The target is a DUF7793 domain-containing protein from Adhaeribacter.

Target sequence: MAVIYFQNNYLTLYHHAAESLGHPVWTGFASGDEHRNSVLECVKLIQEEKPQLWLTDNRKMKAVRKADQDWFTQEIIPIMAASYLRKFAVLISEDIFNQMAVENIYQQTTKINNFEMKFFDNEALALAWLKQAAI

Starting nanobody, numbered sequentially along the chain: EVQLAESGGGLVEPGGSLRLSCAASGRTSNIITMGWGRQAPGKQRELVATIGDGGGAYYVDSVKGRFTISRDNAKNTVYLQMNSLKPEDTAVYYCNAVQLLRGGKLKRSWGQGTQVTVSS

Co-folded model of the target and the binder:
């Protein structure tokens, strides 16, 4: 049912076609090109498969460098917000510095008319929320 | 290899409207978004609005509710309808396109810009 769309040392990116779900699972610390190229594989999935749902699993992800946070906010957020994505769930990292980085990115993004973003510490709750119909 | 041609700028009174157009030509098959940025005197260029193939749109807070981005996919053309214009909207407006290149890199290309002036 789920297929691995892309995998390297830092990212296993699943696609669940039946659920219209992109599902990156992040581990460890990547920076510069290693981080950004992994993020761009997520963009490729978004453009090719046009998922409506996204579950980013940051639980084992470590810190993200400030430059990579700024790049994501400036270059990637507008692309994701303009895509077919409608619901974006985040599984919160165990690493406090990753939590801070992701919260900083979220707070620098203002109201986004086209999708909802929510944070979870429980995978089952995140999946349940993603399955709820938008009204 | 993408060329962007903007039009529709001009002088308008506060509260007025303008419609900007931007046609993309050349290598357009790998464009993932198109949009508009602007640069006011003495300020850094900022993104204003972005649109994807599916019509999803992103706006900065200062223009939400006043500006609408739209796209004609058959013509590779994007439009920015600007209503309720304010003096602080005065800027050079630039069309842009983002391409996803082989090797996973993004390339943002900008047009030449069109002046929008909101003044009485």
């Amino acid at each position: 049912m789920a297929v691995i769309y892309f995998q390297n040392n830092y990212l296993t990116l699943y696609h669940h076609a039946a659920e219209s779900l992109g599902h990156p699972v992040w581990t460890g610390f990547a920076s510069g090109d290693e981080h950004r190229n992994s993020v761009l594989e997520c963009v490729k999935l978004i453009q090719e498969e046009k998922p409506q749902l996204w579950l980013t699993d940051n639980r084992k992800m470590k810190a993200v460098r400030k430059a990579d946070q700024d790049w994501f906010t400036q270059e990637i957020i507008p692309i994701m917000a303009a895509s077919y994505l409608r619901k974006f769930a985040v599984l919160i990292s165990e690493d406090i510095f990753n939590q801070m980085a992701v919260e900083n990115i979220y707070q620098q993004t203002t109201k986004i008319n086209n999708f909802e973003m929510k944070f979870f510490d429980n995978e089952a709750l995140a999946l349940a929320w993603l399955k709820q119909a938008a009204i | 290899e993408v060329q962007l041609a903007e039009s529709g700028g001009g002088l308008v009174e506060p509260g007025g409207s303008l419609r900007l157009s931007c046609a993309a030509s050349g290598r357009t098959s790998n464009i993932i978004t198109m949009g508009w940025g602007r640069q006011a005197p003495g300020k850094q260029r900022e993104l204003v609005a972005t649109i994807g193939d599916g019509g999803g749109a992103y706006y900065v807070d200062s223009v939400k509710g006043r500006f609408t981005i739209s796209r004609d996919n058959a013509k590779n053309t994007v439009y920015l309808q600007m209503n309720s214009l304010k003096p602080e909207d005065t800027a050079v407006y630039y069309c842009n396109a983002v391409q996803l290149l082989r090797g996973g890199k993004l390339k943002r290309s900008w047009g030449q810009g069109t002046q929008v002036t909101v003044s009485s």

All structures and effects on binding described here are computed estimates, and none has been tested experimentally.

The first variant, G54F in CDR2, is predicted to bind worse than the starting design. G54 only grazes target Y84, whereas the phenylalanine lies against both Y84 and K50. The added contact does not translate into a benefit, possibly because the loop accommodates a bulky side chain less well than it does glycine. The starting design remains the running best.

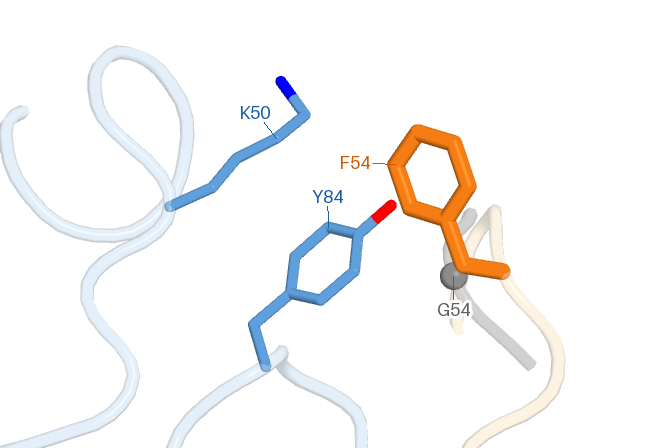
G54F is shown with target K50 and Y84, with the old side chain in gray, the new one in orange and target residues in blue. Here and below, any dashes link polar atoms that lie close in one sampled model; the text counts only contacts that most of the models share.

With L100V in CDR3, predicted affinity falls sharply. L100 makes only marginal contact with target K44, and the valine variant yields no reliable model of the complex. So light a contact does not explain so large a loss. One possibility is that the shorter, β-branched side chain alters the conformation of CDR3.

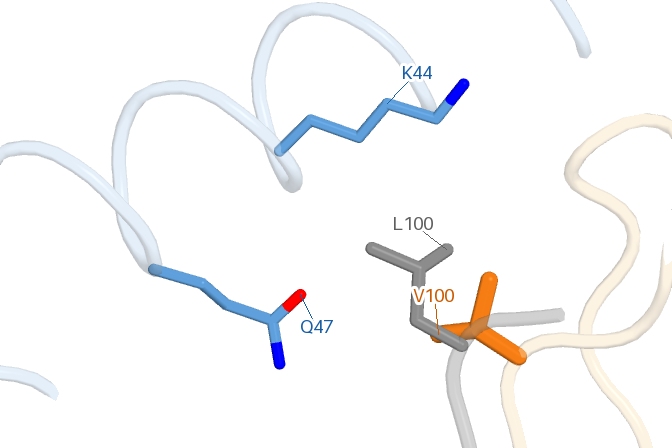
Binder position 100 is shown for L100V, with target K44 and Q47.

G56F, in CDR2, is expected to enhance affinity. The glycine sits at the edge of contact with target A81, A82, S83 and N114, while the phenylalanine rests against A82, Y84 and R86. The ring probably covers surface that glycine leaves unoccupied, and an aromatic group suits the methyl of alanine, the ring of tyrosine and the long side chain of arginine. G56F is carried forward in the running best.

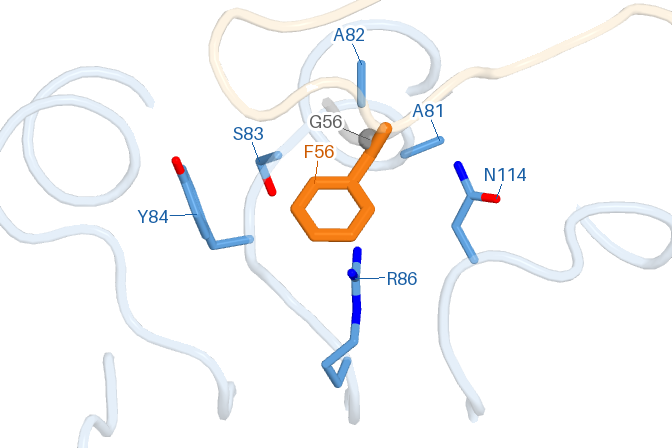
G56F is shown among target A81, A82, S83, Y84, R86 and N114.

G54Y underperforms the running best in silico by a wide margin. The glycine lightly touches target Y84, but with tyrosine in its place the nanobody cannot be positioned with confidence. There are thus no new contacts to interpret, although the result is consistent with G54F in suggesting that a large ring is poorly tolerated here.

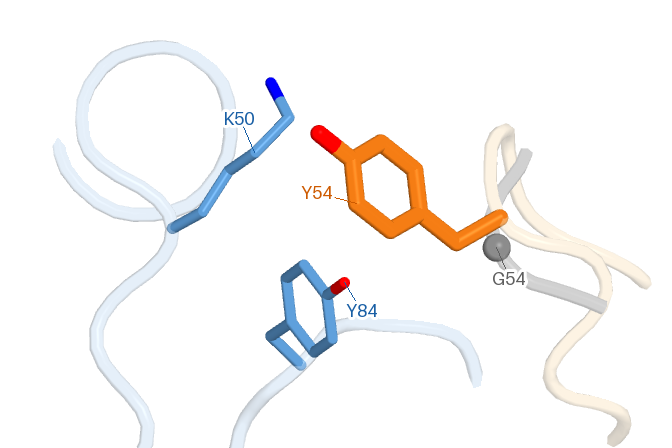
G54Y is shown near target K50 and Y84.

Predicted affinity rises with Y58W in CDR2. Tyrosine and tryptophan contact the same target residues, P78, A81 and I112, so the gain does not come from a new partner. The larger indole may cover this nonpolar patch more completely, and aromatic rings generally stack well against proline. The running best now carries G56F/Y58W.

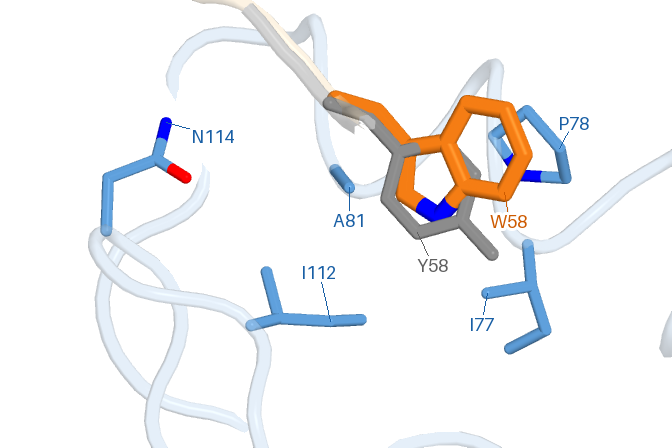
Y58W is shown with target I77, P78, A81, I112 and N114.

The CDR2 mutation D53N is predicted to destabilize the complex. D53 forms a salt bridge with target K50, whereas the asparagine keeps no persistent contact with the target. Because the side chains are nearly the same size and shape, the loss is most readily attributed to removal of the negative charge. The aspartate is retained.

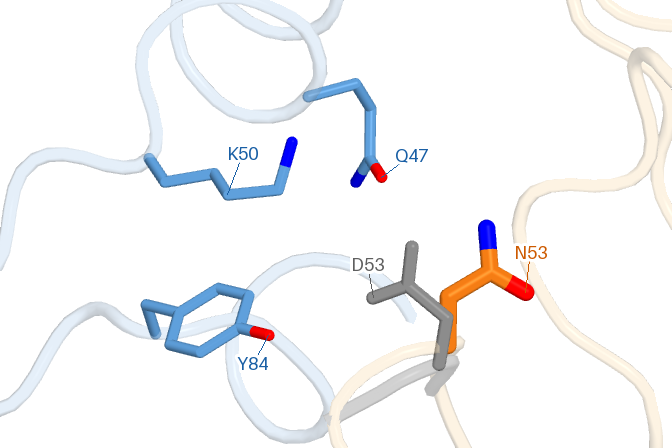
D53N is shown with target Q47, K50 and Y84.

G104V, in CDR3, outperforms the running best in silico. G104 only brushes target L40, while the valine sits against both L40 and E41 on that helix. Elsewhere, binder L106 gains contact with target I79, and binder L47 loses contact with target P78. The benefit plausibly comes from nonpolar contact with the leucine and the methylene groups of the glutamate, perhaps helped by a shift in the loop. The running best becomes G56F/Y58W/G104V.

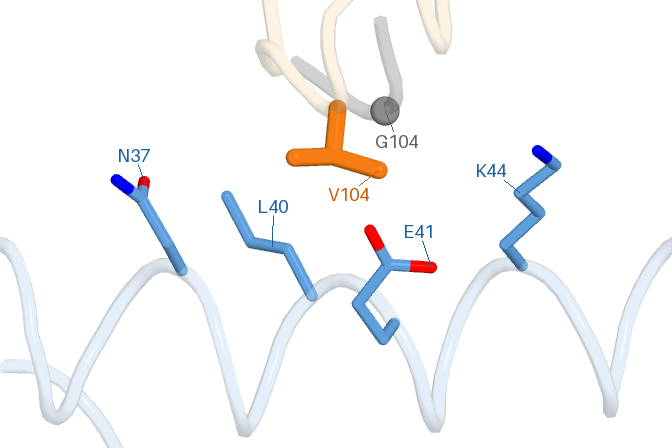
G104V is shown beside target N37, L40, E41 and K44.

V98D, also in CDR3, is expected to reduce affinity. V98 is barely within reach of target I79, and the aspartate makes fuller contact with it, while binder L47 regains contact with target P78. The mutation, however, places a carboxylate against a hydrocarbon side chain with no new salt bridge or hydrogen bond to the target. The cost of stripping water from that charge probably outweighs the closer fit.

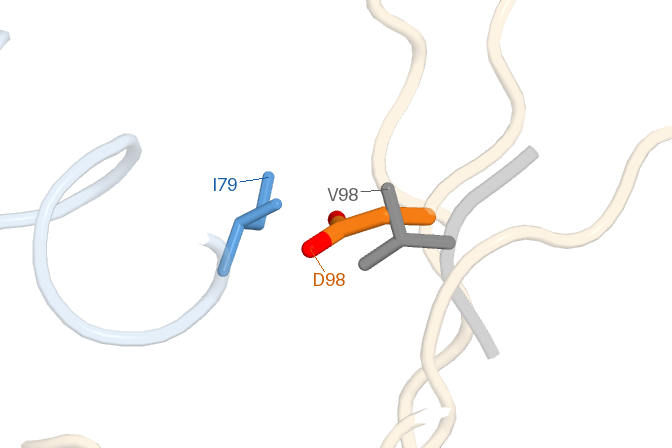
V98D is shown next to target I79.

The G54V variant is predicted to bind worse. Valine turns the glancing contact between G54 and target Y84 into a firmer one, again without benefit. The apparent limit at this position therefore extends beyond aromatic rings to a smaller, branched side chain, which may crowd the site or restrict the CDR2 backbone.

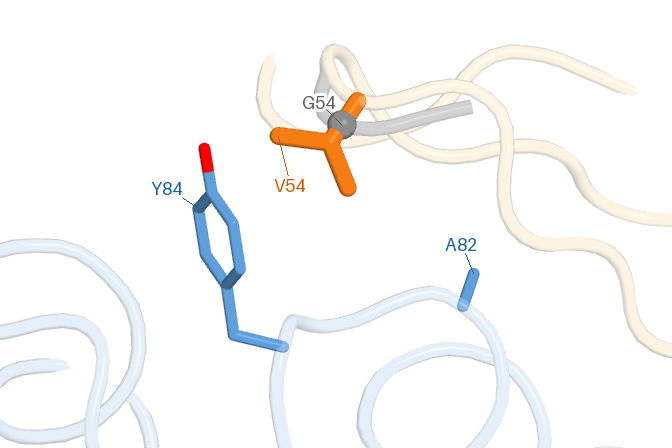
G54V is shown with target A82 and Y84.

Predicted affinity falls with L106V in CDR3. The leucine spans target L40 and I79, whereas the shorter valine reaches only L40. New contacts between binder L47 and target P78, and between binder L100 and target Q47, do not make up the difference. The extra length of leucine appears to matter because it bridges nonpolar residues on separate target helices.

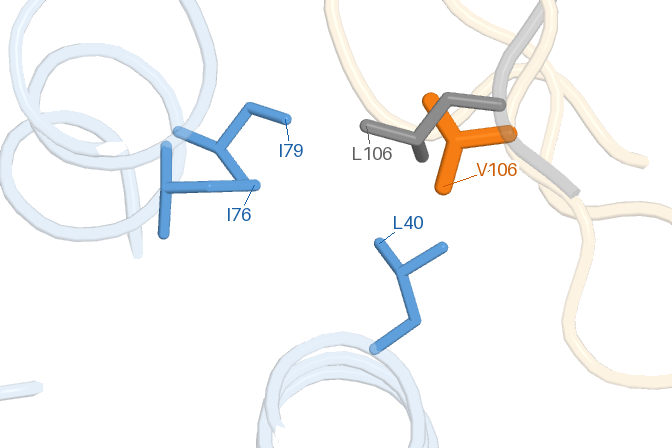
L106V is shown with target L40, I76 and I79.

F56V underperforms in silico. In the running best, F56 lies against target A82 and Y84, and the valine keeps A82 but loses Y84. Contact with target P78 also shifts, with binder L47 gaining it and binder T50 losing it. Together with G56F, this suggests that hydrophobicity alone is insufficient at position 56 and that the reach or flat face of the ring contributes.

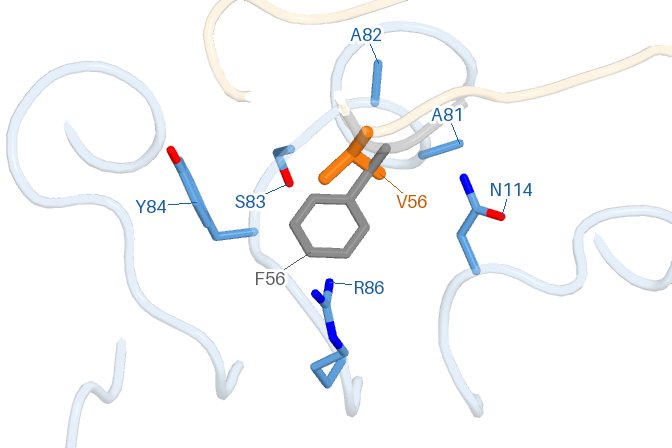
F56V is shown among target A81, A82, S83, Y84, R86 and N114.

In CDR1, I32T is predicted to destabilize the complex. I32 contacts target Q47 and I79, while the smaller, more polar threonine retains only Q47. Binder L47 again picks up target P78, without rescuing the variant. As with L106V, the decline accompanies the loss of an aliphatic contact with I79, which points to this target residue as an important hydrophobic anchor.

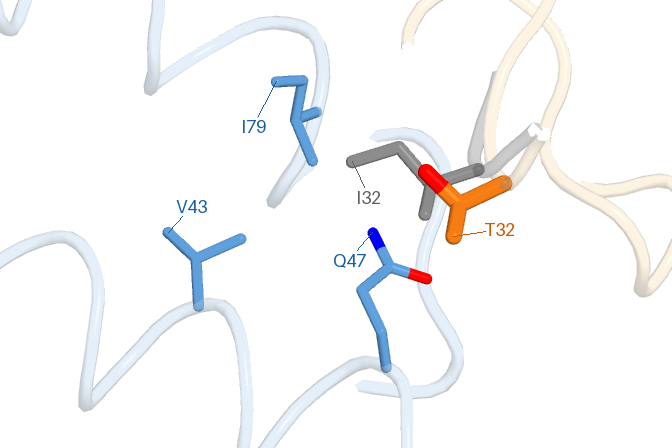
I32T is shown with target V43, Q47 and I79.

G54S leaves predicted affinity essentially unchanged. Where glycine only skims target Y84, serine hydrogen-bonds to the backbone of target A82 and S83 and lies against S83 and Y84. Binder F56 meanwhile exchanges its contact with target Y84 for one with N114. A small polar side chain seems to fit, but its hydrogen bonds may be offset by desolvation or by the change at F56. The running best keeps G54.

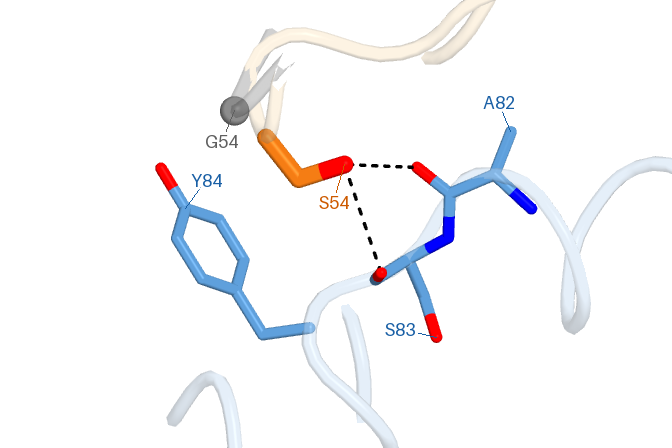
G54S is shown with target A82, S83 and Y84.

T33Y, in CDR1, is expected to reduce affinity substantially. T33 contacts target I79, and the tyrosine extends this footprint to P78 and A82. At the same time, binder T50 and W58 both lose contact with target P78. The large ring probably displaces these neighbors from the proline, so that one residue gains surface at the expense of the surrounding interface.

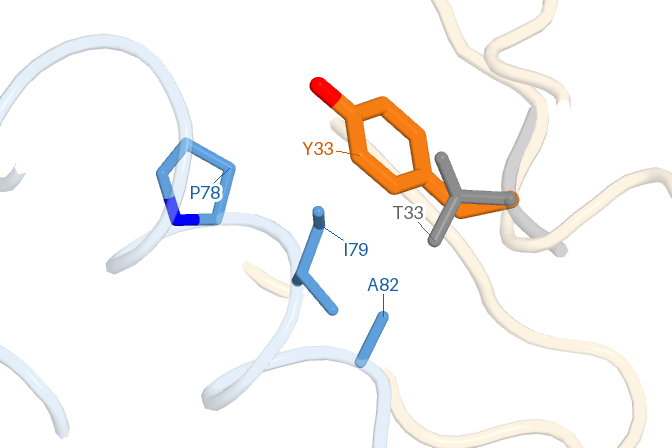
T33Y is shown with target P78, I79 and A82.

The CDR2 variant G52L is predicted to bind far worse. G52 makes only slight contact with target A82, and the leucine variant gives no dependable binding geometry. The cause cannot be read from contacts, but the glycine may allow a close approach to the target, or a loop shape, that leucine prevents.

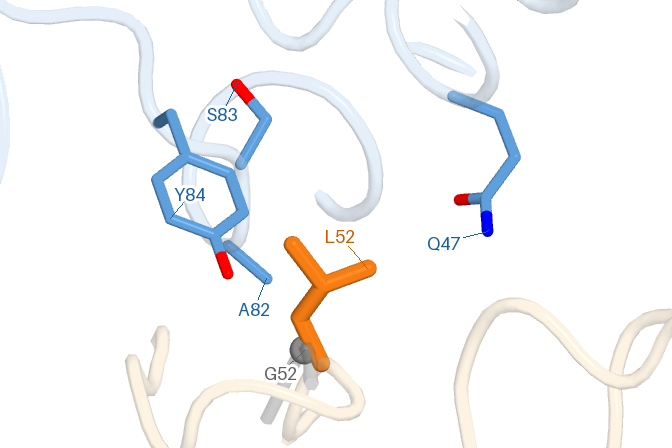
G52L is shown with target Q47, A82, S83 and Y84.

With G54R, predicted affinity falls. The arginine lies along target Y84 and hydrogen-bonds to it, replacing the faint contact made by glycine. Its positive charge near target K50 may be unfavorable, but neutral phenylalanine, tyrosine and valine also underperform here. The simplest inference across the series is that position 54 tolerates only small side chains.

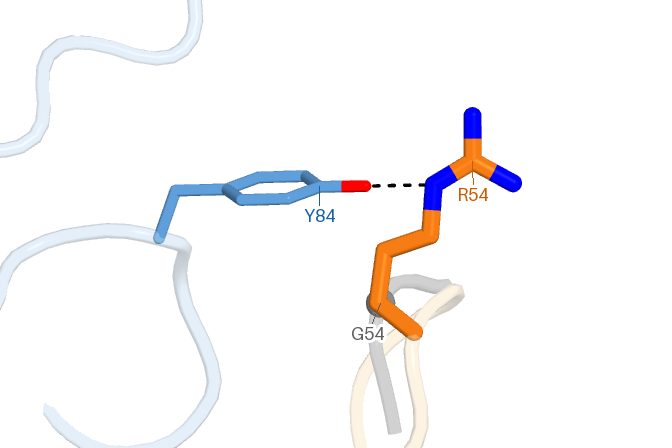
G54R is shown beside target Y84.

The best design overall is G56F/Y58W/G104V, which is predicted to bind far better than the starting nanobody and has a confidently modeled interface.

Final sequence: EVQLAESGGGLVEPGGSLRLSCAASGRTSNIITMGWGRQAPGKQRELVATIGDGGFAWYVDSVKGRFTISRDNAKNTVYLQMNSLKPEDTAVYYCNAVQLLRGVKLKRSWGQGTQVTVSS

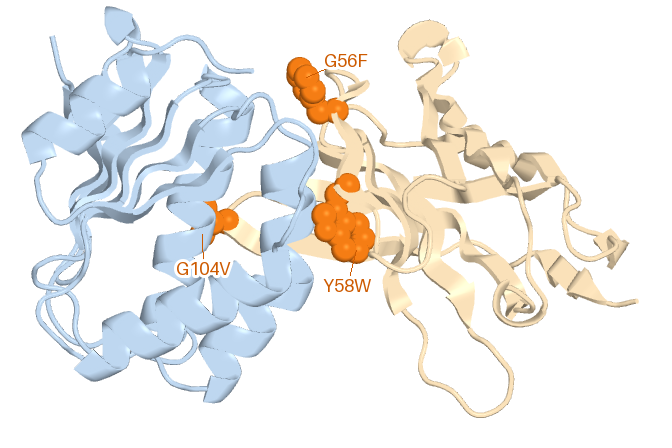
The final complex is shown with the target in pale blue, the binder in pale orange and the side chains that differ from the start as orange spheres.

The predictions favor a binder that covers the largely nonpolar target surface formed by L40, P78, I79, A81, A82, Y84 and I112. In CDR2, this calls for large aromatic side chains, with F56 against target A82 and Y84 and W58 against target P78, A81 and I112. Aliphatic side chains suit the rest, with I32 reaching target I79, V104 meeting target L40 and E41, and L106 bridging L40 and I79. Leucine is also preferred to valine at binder position 100, which rests against target K44 in the final model. Among the polar contacts, a negative charge is favored at binder position 53, opposite target K50. The salt bridge from binder R108 to target E75, the hydrogen bond from binder K64 to the backbone of target K111 and the contact of binder T50 with target P78 are present in the final model, but their contributions are not probed by mutation.

The predictions disfavor shortening the side chains at binder positions 32, 56, 100 and 106, neutralizing D53, and placing a negative charge against target I79 at position 98. They also disfavor added bulk at binder positions 33, 52 and 54, where threonine, glycine, and glycine or serine, respectively, fare best among the residues examined. Additional contact appears to help only where the side chain has room, matches the chemistry of the target surface and preserves the main contacts of its neighbors.